# Reshaping a helical minibinder against a DUF736 protein

The target is a DUF736 domain-containing protein from an unclassified Magnetospirillum, possibly a single domain of it: MANLGNLTQVAERGGLPVLRGLLVSMVLETDIAIDPSGELSRKDSPIFRVRLKTPSGRPFDAGTAYRNEIKTGENAGGFMWSIRIAKQPGIPDGMDLVAWPDGEGWYLAMGGNSAPASRPASAPADDVDGDAIPF

The starting design is a 74-residue minibinder: SRLEEIERQKAEADERIREFYRLQLALPSLGPEESAEVKRTSPEYREAFARYIEAWRVLDPLDELEEELRRRAA

Predicted structure:
Amino acid sequence: MANLGNLTQVAERGGLPVLRGLLVSMVLETDIAIDPSGELSRKDSPIFRVRLKTPSGRPFDAGTAYRNEIKTGENAGGFMWSIRIAKQPGIPDGMDLVAWPDGEGWYLAMGGNSAPASRPASAPADDVDGDAIPF
Amino acid sequence: SRLEEIERQKAEADERIREFYRLQLALPSLGPEESAEVKRTSPEYREAFARYIEAWRVLDPLDELEEELRRRAA
Repeated sequence: MANLGNLTQVAERGGLPVLRGLLVSMVLETDIAIDPSGELSRKDSPIFRVRLKTPSGRPFDAGTAYRNEIKTGENAGGFMWSIRIAKQPGIPDGMDLVAWPDGEGWYLAMGGNSAPASRPASAPADDVDGDAIPF
Repeated sequence: SRLEEIERQKAEADERIREFYRLQLALPSLGPEESAEVKRTSPEYREAFARYIEAWRVLDPLDELEEELRRRAA
């Protein structure tokens, strides 16, 4: 599983975290920013705004994110992030990312079925964390 | 100019951020358990982390100010 970067909480706004980090792949390396949008989903979950930077370094709105509580495993009670980068030139299908706990922050990975998530992963959520570690 | 000063200040903050990333890049060579312990306990890592957080606090307002200035100059 490729580590696509990291996120760290650098501030708080209205009781919600403000995250900053780096998104890295073979085709891009850019700052990624996640801020509270001030809006709620239809399930009353806070919606977060995702911004990336252009090659010239200018920030732009690139997508949305949600914070999810991890229900099982060694990270239970903590949070992971679901991140959607919207379709745009250069990324015609958009991009789904997840952020899993890593020290005092999170590491980024491709979204989907790459790791058993906390709840819906069903089976061995406790000890499956990509290809890396039994503990 | 004003934009040149902002760019200089951003470069200083970016350097602190890159210093932290370089420290993080060295951690996987220790293995996952030792890397986690360094993140929890190493004074050098903890200080670099604090400087990294402060660098973002400086950089964010500068990014926003720079974008506003460019928009107004259009």

The site lies mostly on the target's strands. Binder helix 1 rests Tyr21 on target Leu22, while helix 3 lays Phe49, Tyr52, Ile53 and Trp56 across target Thr8, Val10, Arg20 and Asp31. Around this packing, binder Lys39, Arg46, Asp60 and Asp63 form salt bridges with target Asp102, Glu104, Arg20 and Lys53, respectively. None of these binders has been made or tested; all structures and binding effects are predictions.

## Glu33→Asp/Tyr52→Lys/Asp60→Asn

With Glu33→Asp/Tyr52→Lys/Asp60→Asn, binding is expected to fall far below that of the starting design, which remains the running best. Binder Glu33 has no steady partner, but Tyr52 lies against target Thr8 and Asp60 pairs with target Arg20. The variant cannot be placed reliably. Removing an acid and adding a lysine near that arginine may both hurt.

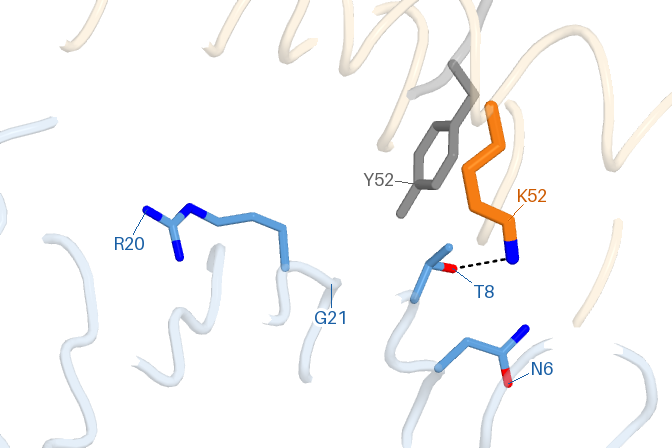
Tyr52→Lys, with the old side chain in gray, the new one in orange, and target Asn6, Thr8, Arg20 and Gly21 in blue. The close-ups each come from a single predicted structure, whose polar contacts are dashed; the text follows the consensus of the predictions, so the two can differ.

## Glu33→Phe/Trp56→Met/Asp60→Trp

Predicted binding after Glu33→Phe/Trp56→Met/Asp60→Trp: greatly reduced. The binder gives up both the broad indole covering target Val10, Arg20 and Asp31 and the carboxylate facing Arg20. Either loss could matter, but the variant's position is too uncertain to read new contacts.

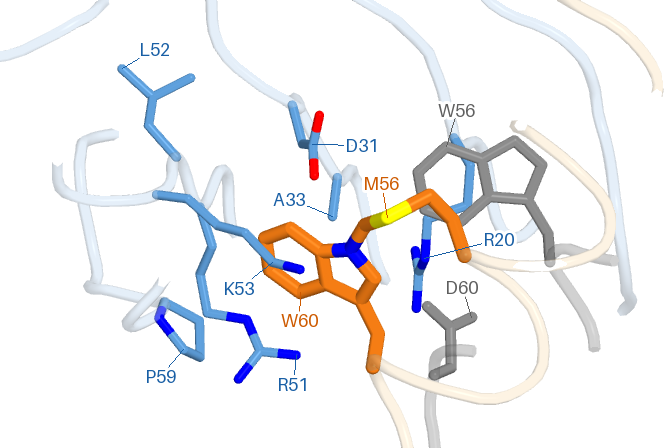
Asp60→Trp and Trp56→Met, with target residues including Arg20, Asp31 and Lys53.

## Tyr21→Leu/Trp56→Asp

In the Tyr21→Leu/Trp56→Asp variant, the modelled interaction is much weaker. Binder Tyr21 had covered target Leu22, and Trp56 had lain against target Asp31. No dependable arrangement emerges, though replacing a large ring with an acid beside another acid is a plausible source of trouble.

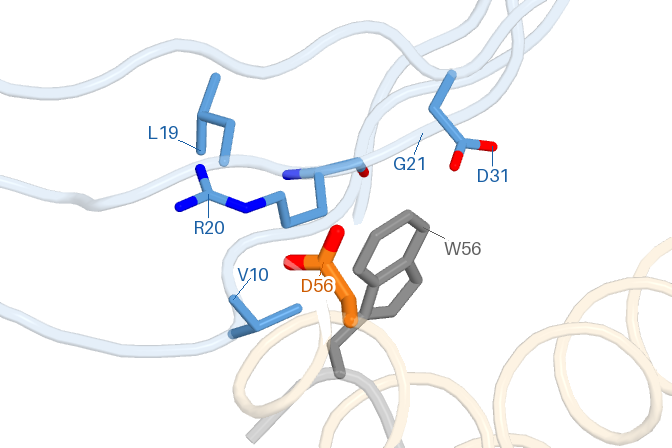
Trp56→Asp laid onto the earlier design's pose, beside target Val10, Arg20 and Asp31.

## Asp60→Glu/Glu67→Ala/Arg70→Phe

Once Asp60→Glu/Glu67→Ala/Arg70→Phe is introduced, binding is expected to decrease relative to the running best. Binder position 60 keeps its charge but lengthens, position 67 loses an acid grazing target Arg58, and position 70 sheds a positive charge near that same arginine. Any relief of repulsion seems insufficient, and the complex is too uncertain to say why.

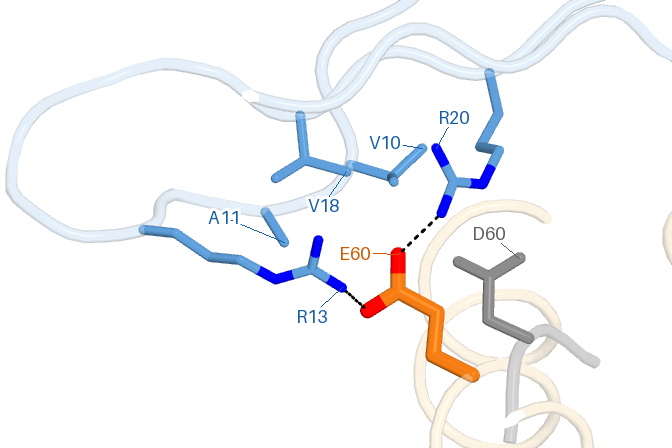
Asp60→Glu, with target Val10, Arg13 and Arg20.

## Glu33→Phe/Trp56→Gln/Arg70→Glu

Computed binding after Glu33→Phe/Trp56→Gln/Arg70→Glu: reduced. An acid at binder position 70 should suit target Arg58, whereas glutamine at 56 offers little of the surface that tryptophan spreads over target Val10 and Arg20. That loss may dominate, although there is no trustworthy placement to confirm it.

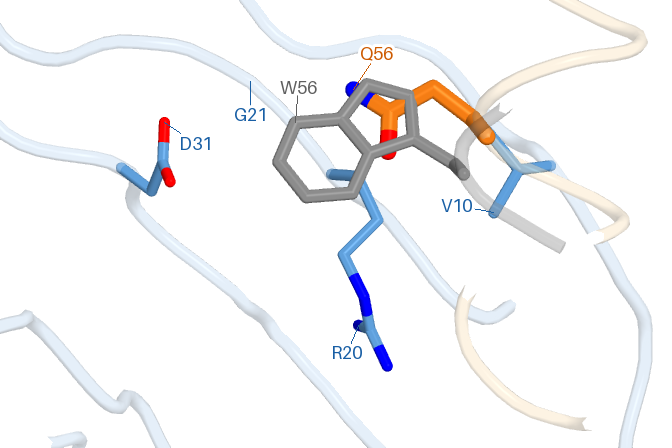
Trp56→Gln, with target Val10, Arg20, Gly21 and Asp31.

## Tyr21→His

In the Tyr21→His variant, the predicted interaction is strengthened, and this becomes the running best. The smaller ring on helix 1 still sits against target Leu22. Elsewhere, binder Phe49 loses its packing with target Glu104, and binder Tyr52 eases off target Thr8, so the contacts do not explain the gain.

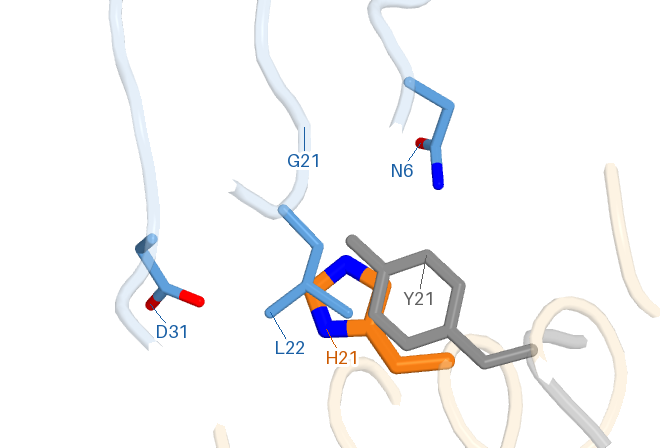
Tyr21→His, with target Asn6, Gly21, Leu22 and Asp31.

## Trp56→Phe

With Trp56→Phe, binding is expected to drop sharply from the running best. Phenylalanine stays on target Arg20 and meets Gly21, but gives up Val10 and Asp31. Its neighbours adjust: binder Phe49 regains target Glu104, binder Tyr52 hydrogen-bonds to target Asn6, and binder Ile53 reaches target Thr8. In this background, those additions apparently fail to make up for the smaller ring.

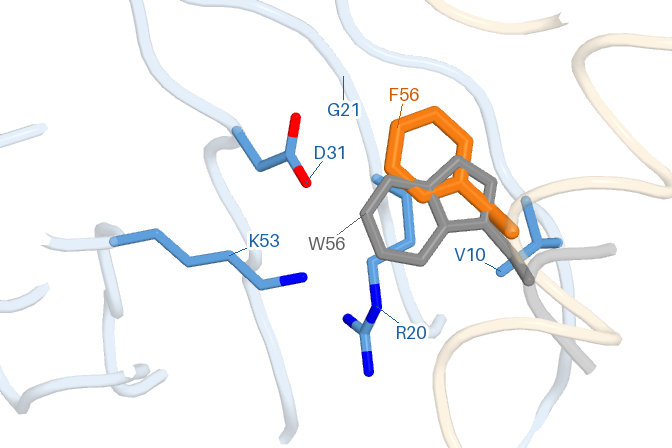
Trp56→Phe, with target Val10, Arg20, Gly21 and Asp31.

## Lys39→Arg

Predicted binding after Lys39→Arg: essentially unchanged. Either base on helix 2 forms the salt bridge to target Asp102, which suggests that charge matters more than shape here. The running best keeps its lysine.

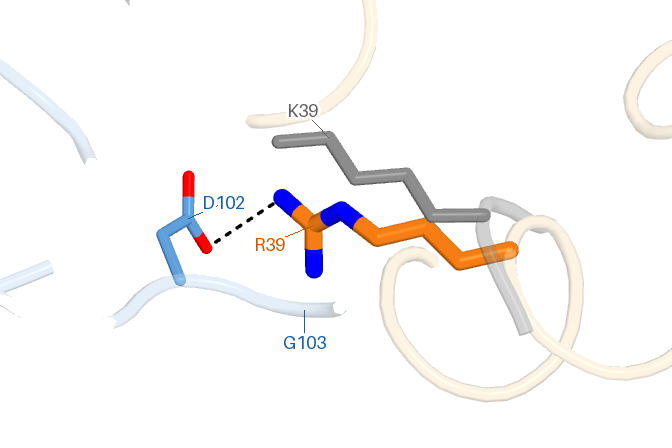
Lys39→Arg, beside target Asp102 and Gly103.

## Leu25→Asn/Ile53→Asp/Asp60→Val

In the Leu25→Asn/Ile53→Asp/Asp60→Val variant, the computed interaction is severely weakened. Binder Leu25 and Ile53, which had covered target Leu22 and Val10, turn polar, while the acid paired with target Arg20 turns hydrophobic. Each looks like a chemical mismatch, but the variant has no reliable placement and their effects cannot be separated.

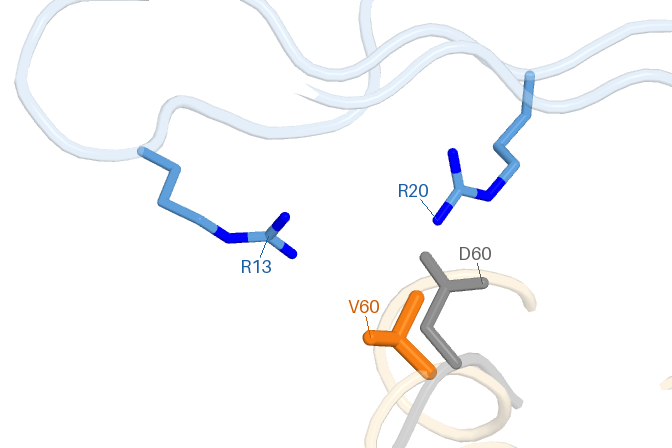
Asp60→Val laid onto the earlier design's pose, with target Arg13 and Arg20.

## Tyr52→Asn

Once Tyr52→Asn is made, binding is expected to increase, and Asn52 joins His21 in the running best. The tyrosine had only brushed target Asn6, Thr8, Arg20 and Gly21, and asparagine merely grazes Thr8. The gains appear on helix 1, where binder Ile17 meets target Leu22, binder Arg18 pairs with target Glu29, and binder His21 reaches target Val24. Removing a bulky, poorly engaged ring may let that helix settle closer.

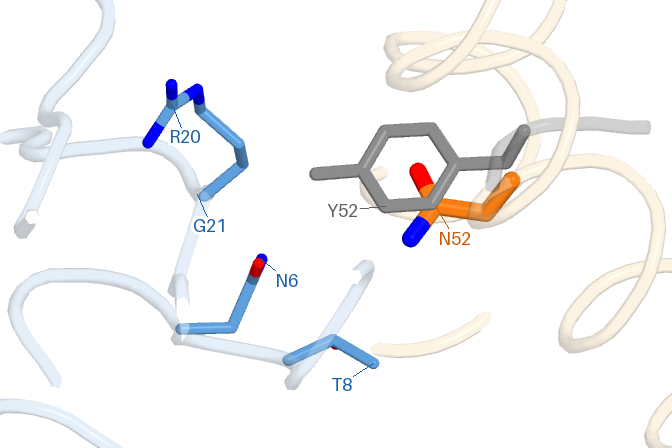
Tyr52→Asn, with target Asn6, Thr8, Arg20 and Gly21.

## Ile17→Met/Asp60→Arg

Modelled binding after Ile17→Met/Asp60→Arg: greatly reduced. A flexible chain replaces the branched one on target Leu22, and the salt-bridge partner of target Arg20 becomes another arginine. Charge repulsion is the natural suspect, though it is not isolated and the new contacts are uncertain.

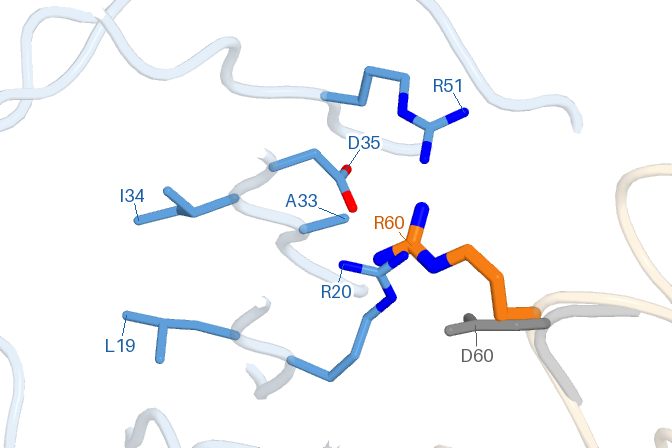
Asp60→Arg laid onto the earlier design's pose, with target Arg20, Asp35 and Arg51.

## Trp56→Phe/Leu59→Ile

In the Trp56→Phe/Leu59→Ile variant, the predicted interaction is stronger, and both substitutions are carried forward. Binder Phe56 leaves target Val10 but retains Arg20, Gly21 and, this time, Asp31. Binder Ile59 only skims target Lys53, where leucine had also skimmed Asp31. New packing joins binder Phe20 to target Asn6 and binder Asp63 to target Pro59.

The same phenylalanine was very costly earlier, so context matters. Binder Ile59, the inherited Asn52, or both may help the smaller ring seat itself.

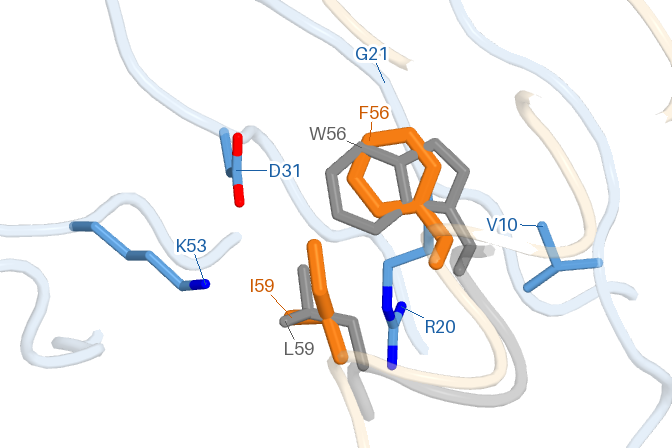
Trp56→Phe/Leu59→Ile, with target Val10, Arg20, Asp31 and Lys53.

## Lys39→Arg in the Phe56 background

With Lys39→Arg in this background, binding is expected to stay level with the running best, which is retained. Arginine keeps the salt bridge to target Asp102 and also leans against that residue, while binder Phe20 slips off target Asn6. These small changes may cancel.

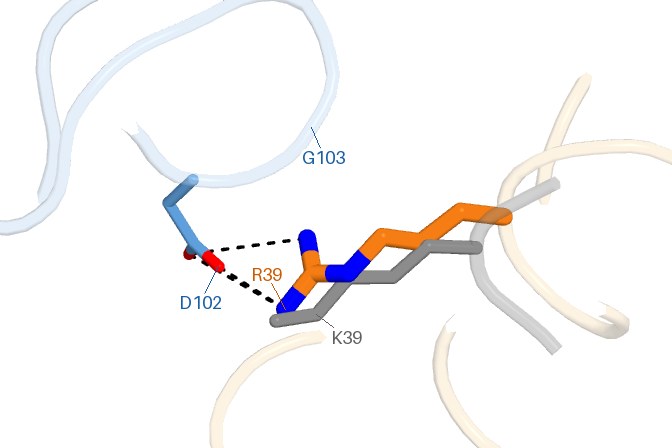
Lys39→Arg, with target Asp102 and Gly103.

## Phe20→Pro

Predicted binding after Phe20→Pro: sharply reduced. Proline scarcely reaches target Asn6, where the ring had rested. Binder Gln24 also loses its hydrogen bond to that asparagine, and binder Ile17 and Arg57 come away from target Leu22 and Val10. Proline lacks the backbone amide hydrogen a helix needs, so distortion of helix 1 could explain such scattered losses.

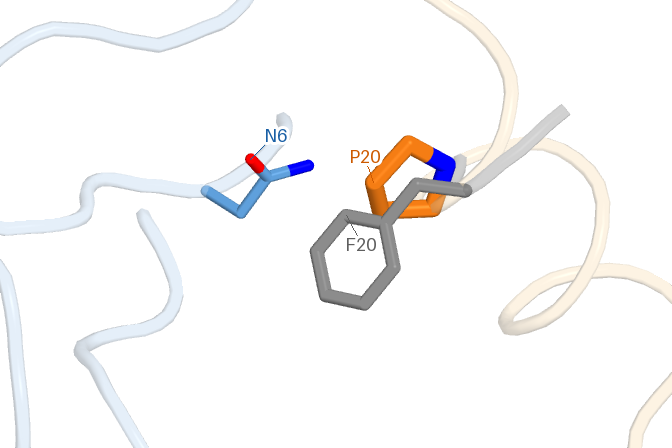
Phe20→Pro, beside target Asn6.

## Phe20→Trp/Arg46→Lys/Phe56→Tyr

In the Phe20→Trp/Arg46→Lys/Phe56→Tyr variant, the modelled interaction is weakened. Binder Trp20 trades packing for a hydrogen bond to target Asn6, which also bonds to binder His21 but loses binder Gln24. Binder Tyr56 gains target Val10 and a hydrogen bond to the Gly21 backbone while leaving Asp31. The shorter binder Lys46 fails to hold the salt bridge to target Glu104. The losses appear to outweigh the new hydrogen bonds, though no single substitution can be blamed.

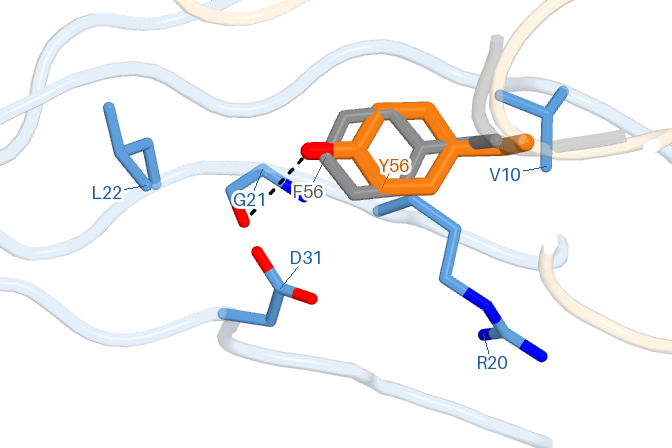
Phe56→Tyr, with target Val10, Arg20, Gly21 and Asp31.

## Asp14→Ser/Gln24→Lys/Lys39→Arg

Once Asp14→Ser/Gln24→Lys/Lys39→Arg is introduced, binding is expected to increase, and all three enter the running best. Serine removes a binder acid lying close to target Asp31. Binder Lys24 stays against target Asn6, exchanging glutamine's hydrogen bond for a salt bridge to target Asp102. Binder Arg39 keeps its own bridge to Asp102, hydrogen-bonds to that residue's backbone and lies along target Gly103. Binder His21 also engages target Gly5 and Asn6, and binder Leu25 meets target Asn3.

Since Arg39 alone made little difference, the gain probably involves the helix 1 substitutions, perhaps in concert with it.

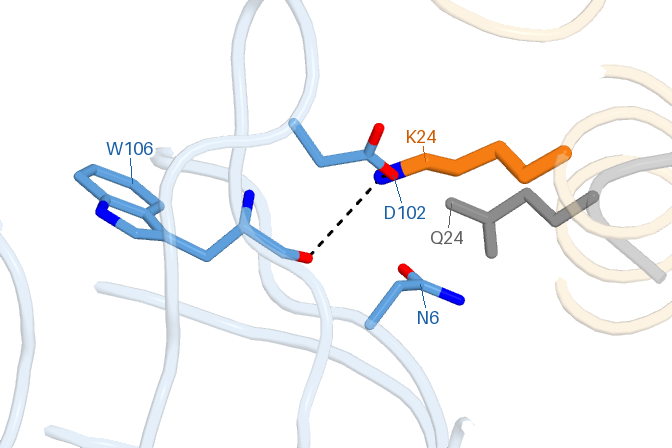
Gln24→Lys, with target Asn6, Asp102 and Trp106.

## Arg39→Tyr/Arg46→Val/Phe49→Thr

Computed binding after Arg39→Tyr/Arg46→Val/Phe49→Thr: reduced. Binder Tyr39 still covers target Asp102 and Gly103, but offers a hydrogen bond without the ion pair. Binder Val46 loses the bridge to target Glu104, and Thr49 no longer spans target Thr8 and Glu104. A new hydrogen bond from binder Asn52 to target Thr8 seems too little compensation for loosening this acidic edge.

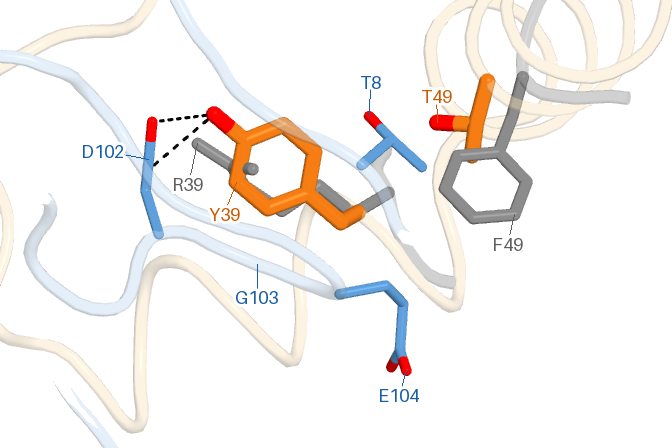
Arg39→Tyr and Phe49→Thr, with target Thr8, Asp102, Gly103 and Glu104.

## Glu67→Gln

In the Glu67→Gln variant, the predicted interaction is preserved at about the same strength, and the running best stands. Glutamate had paired with target Arg58 and rested on Pro59, whereas glutamine only grazes the proline. This bridge near the end of helix 3 may be worth little, as is common for ion pairs open to water.

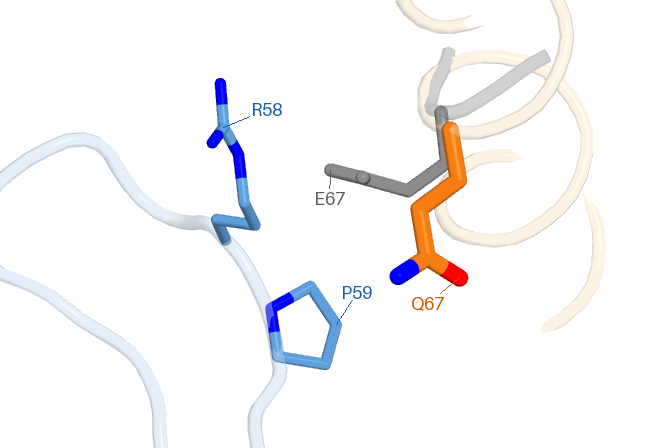
Glu67→Gln, beside target Arg58 and Pro59.

## The final design and what the target wants

The best design overall carries Asp14→Ser/Tyr21→His/Gln24→Lys/Lys39→Arg/Tyr52→Asn/Trp56→Phe/Leu59→Ile. Its interface is modelled with confidence, and it is predicted to bind far better than the start.

Its sequence is: SRLEEIERQKAEASERIREFHRLKLALPSLGPEESAEVRRTSPEYREAFARNIEAFRVIDPLDELEEELRRRAA

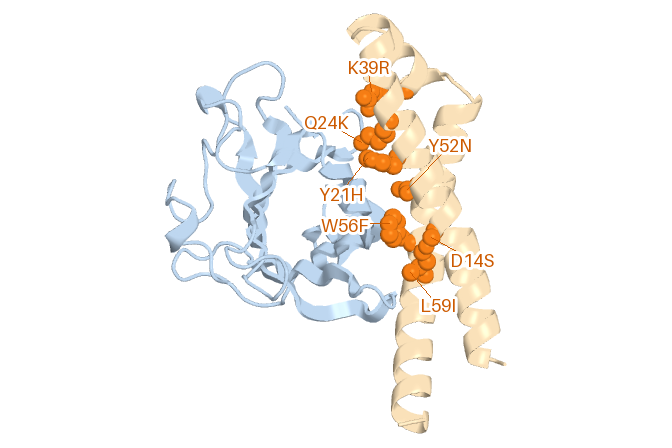
The final complex, with the target in pale blue, the binder in pale orange, and side chains that differ from the start as orange spheres.

The predictions favor nonpolar packing across the target's strands: binder Ile17 and His21 on target Leu22, binder Phe49 and Ile53 over target Thr8 and Val10, and an aromatic ring at binder position 56 against target Arg20, Gly21 and Asp31. Which ring suits depends on its neighbours. At binder position 52, a small asparagine fares better than a loosely engaged tyrosine.

Around that centre, they favor complementary charge, with bases at binder positions 24, 39 and 46 facing target Asp102 and Glu104, and aspartate at binder position 60 facing target Arg20. Every variant replacing that aspartate fares worse, although each carries other substitutions too. The bridge from binder Asp63 to target Lys53 is untested, and the charge at binder position 67 appears dispensable. The predictions argue against proline within helix 1, acids near target Asp31, and trading established packing and salt bridges for extra hydrogen bonds.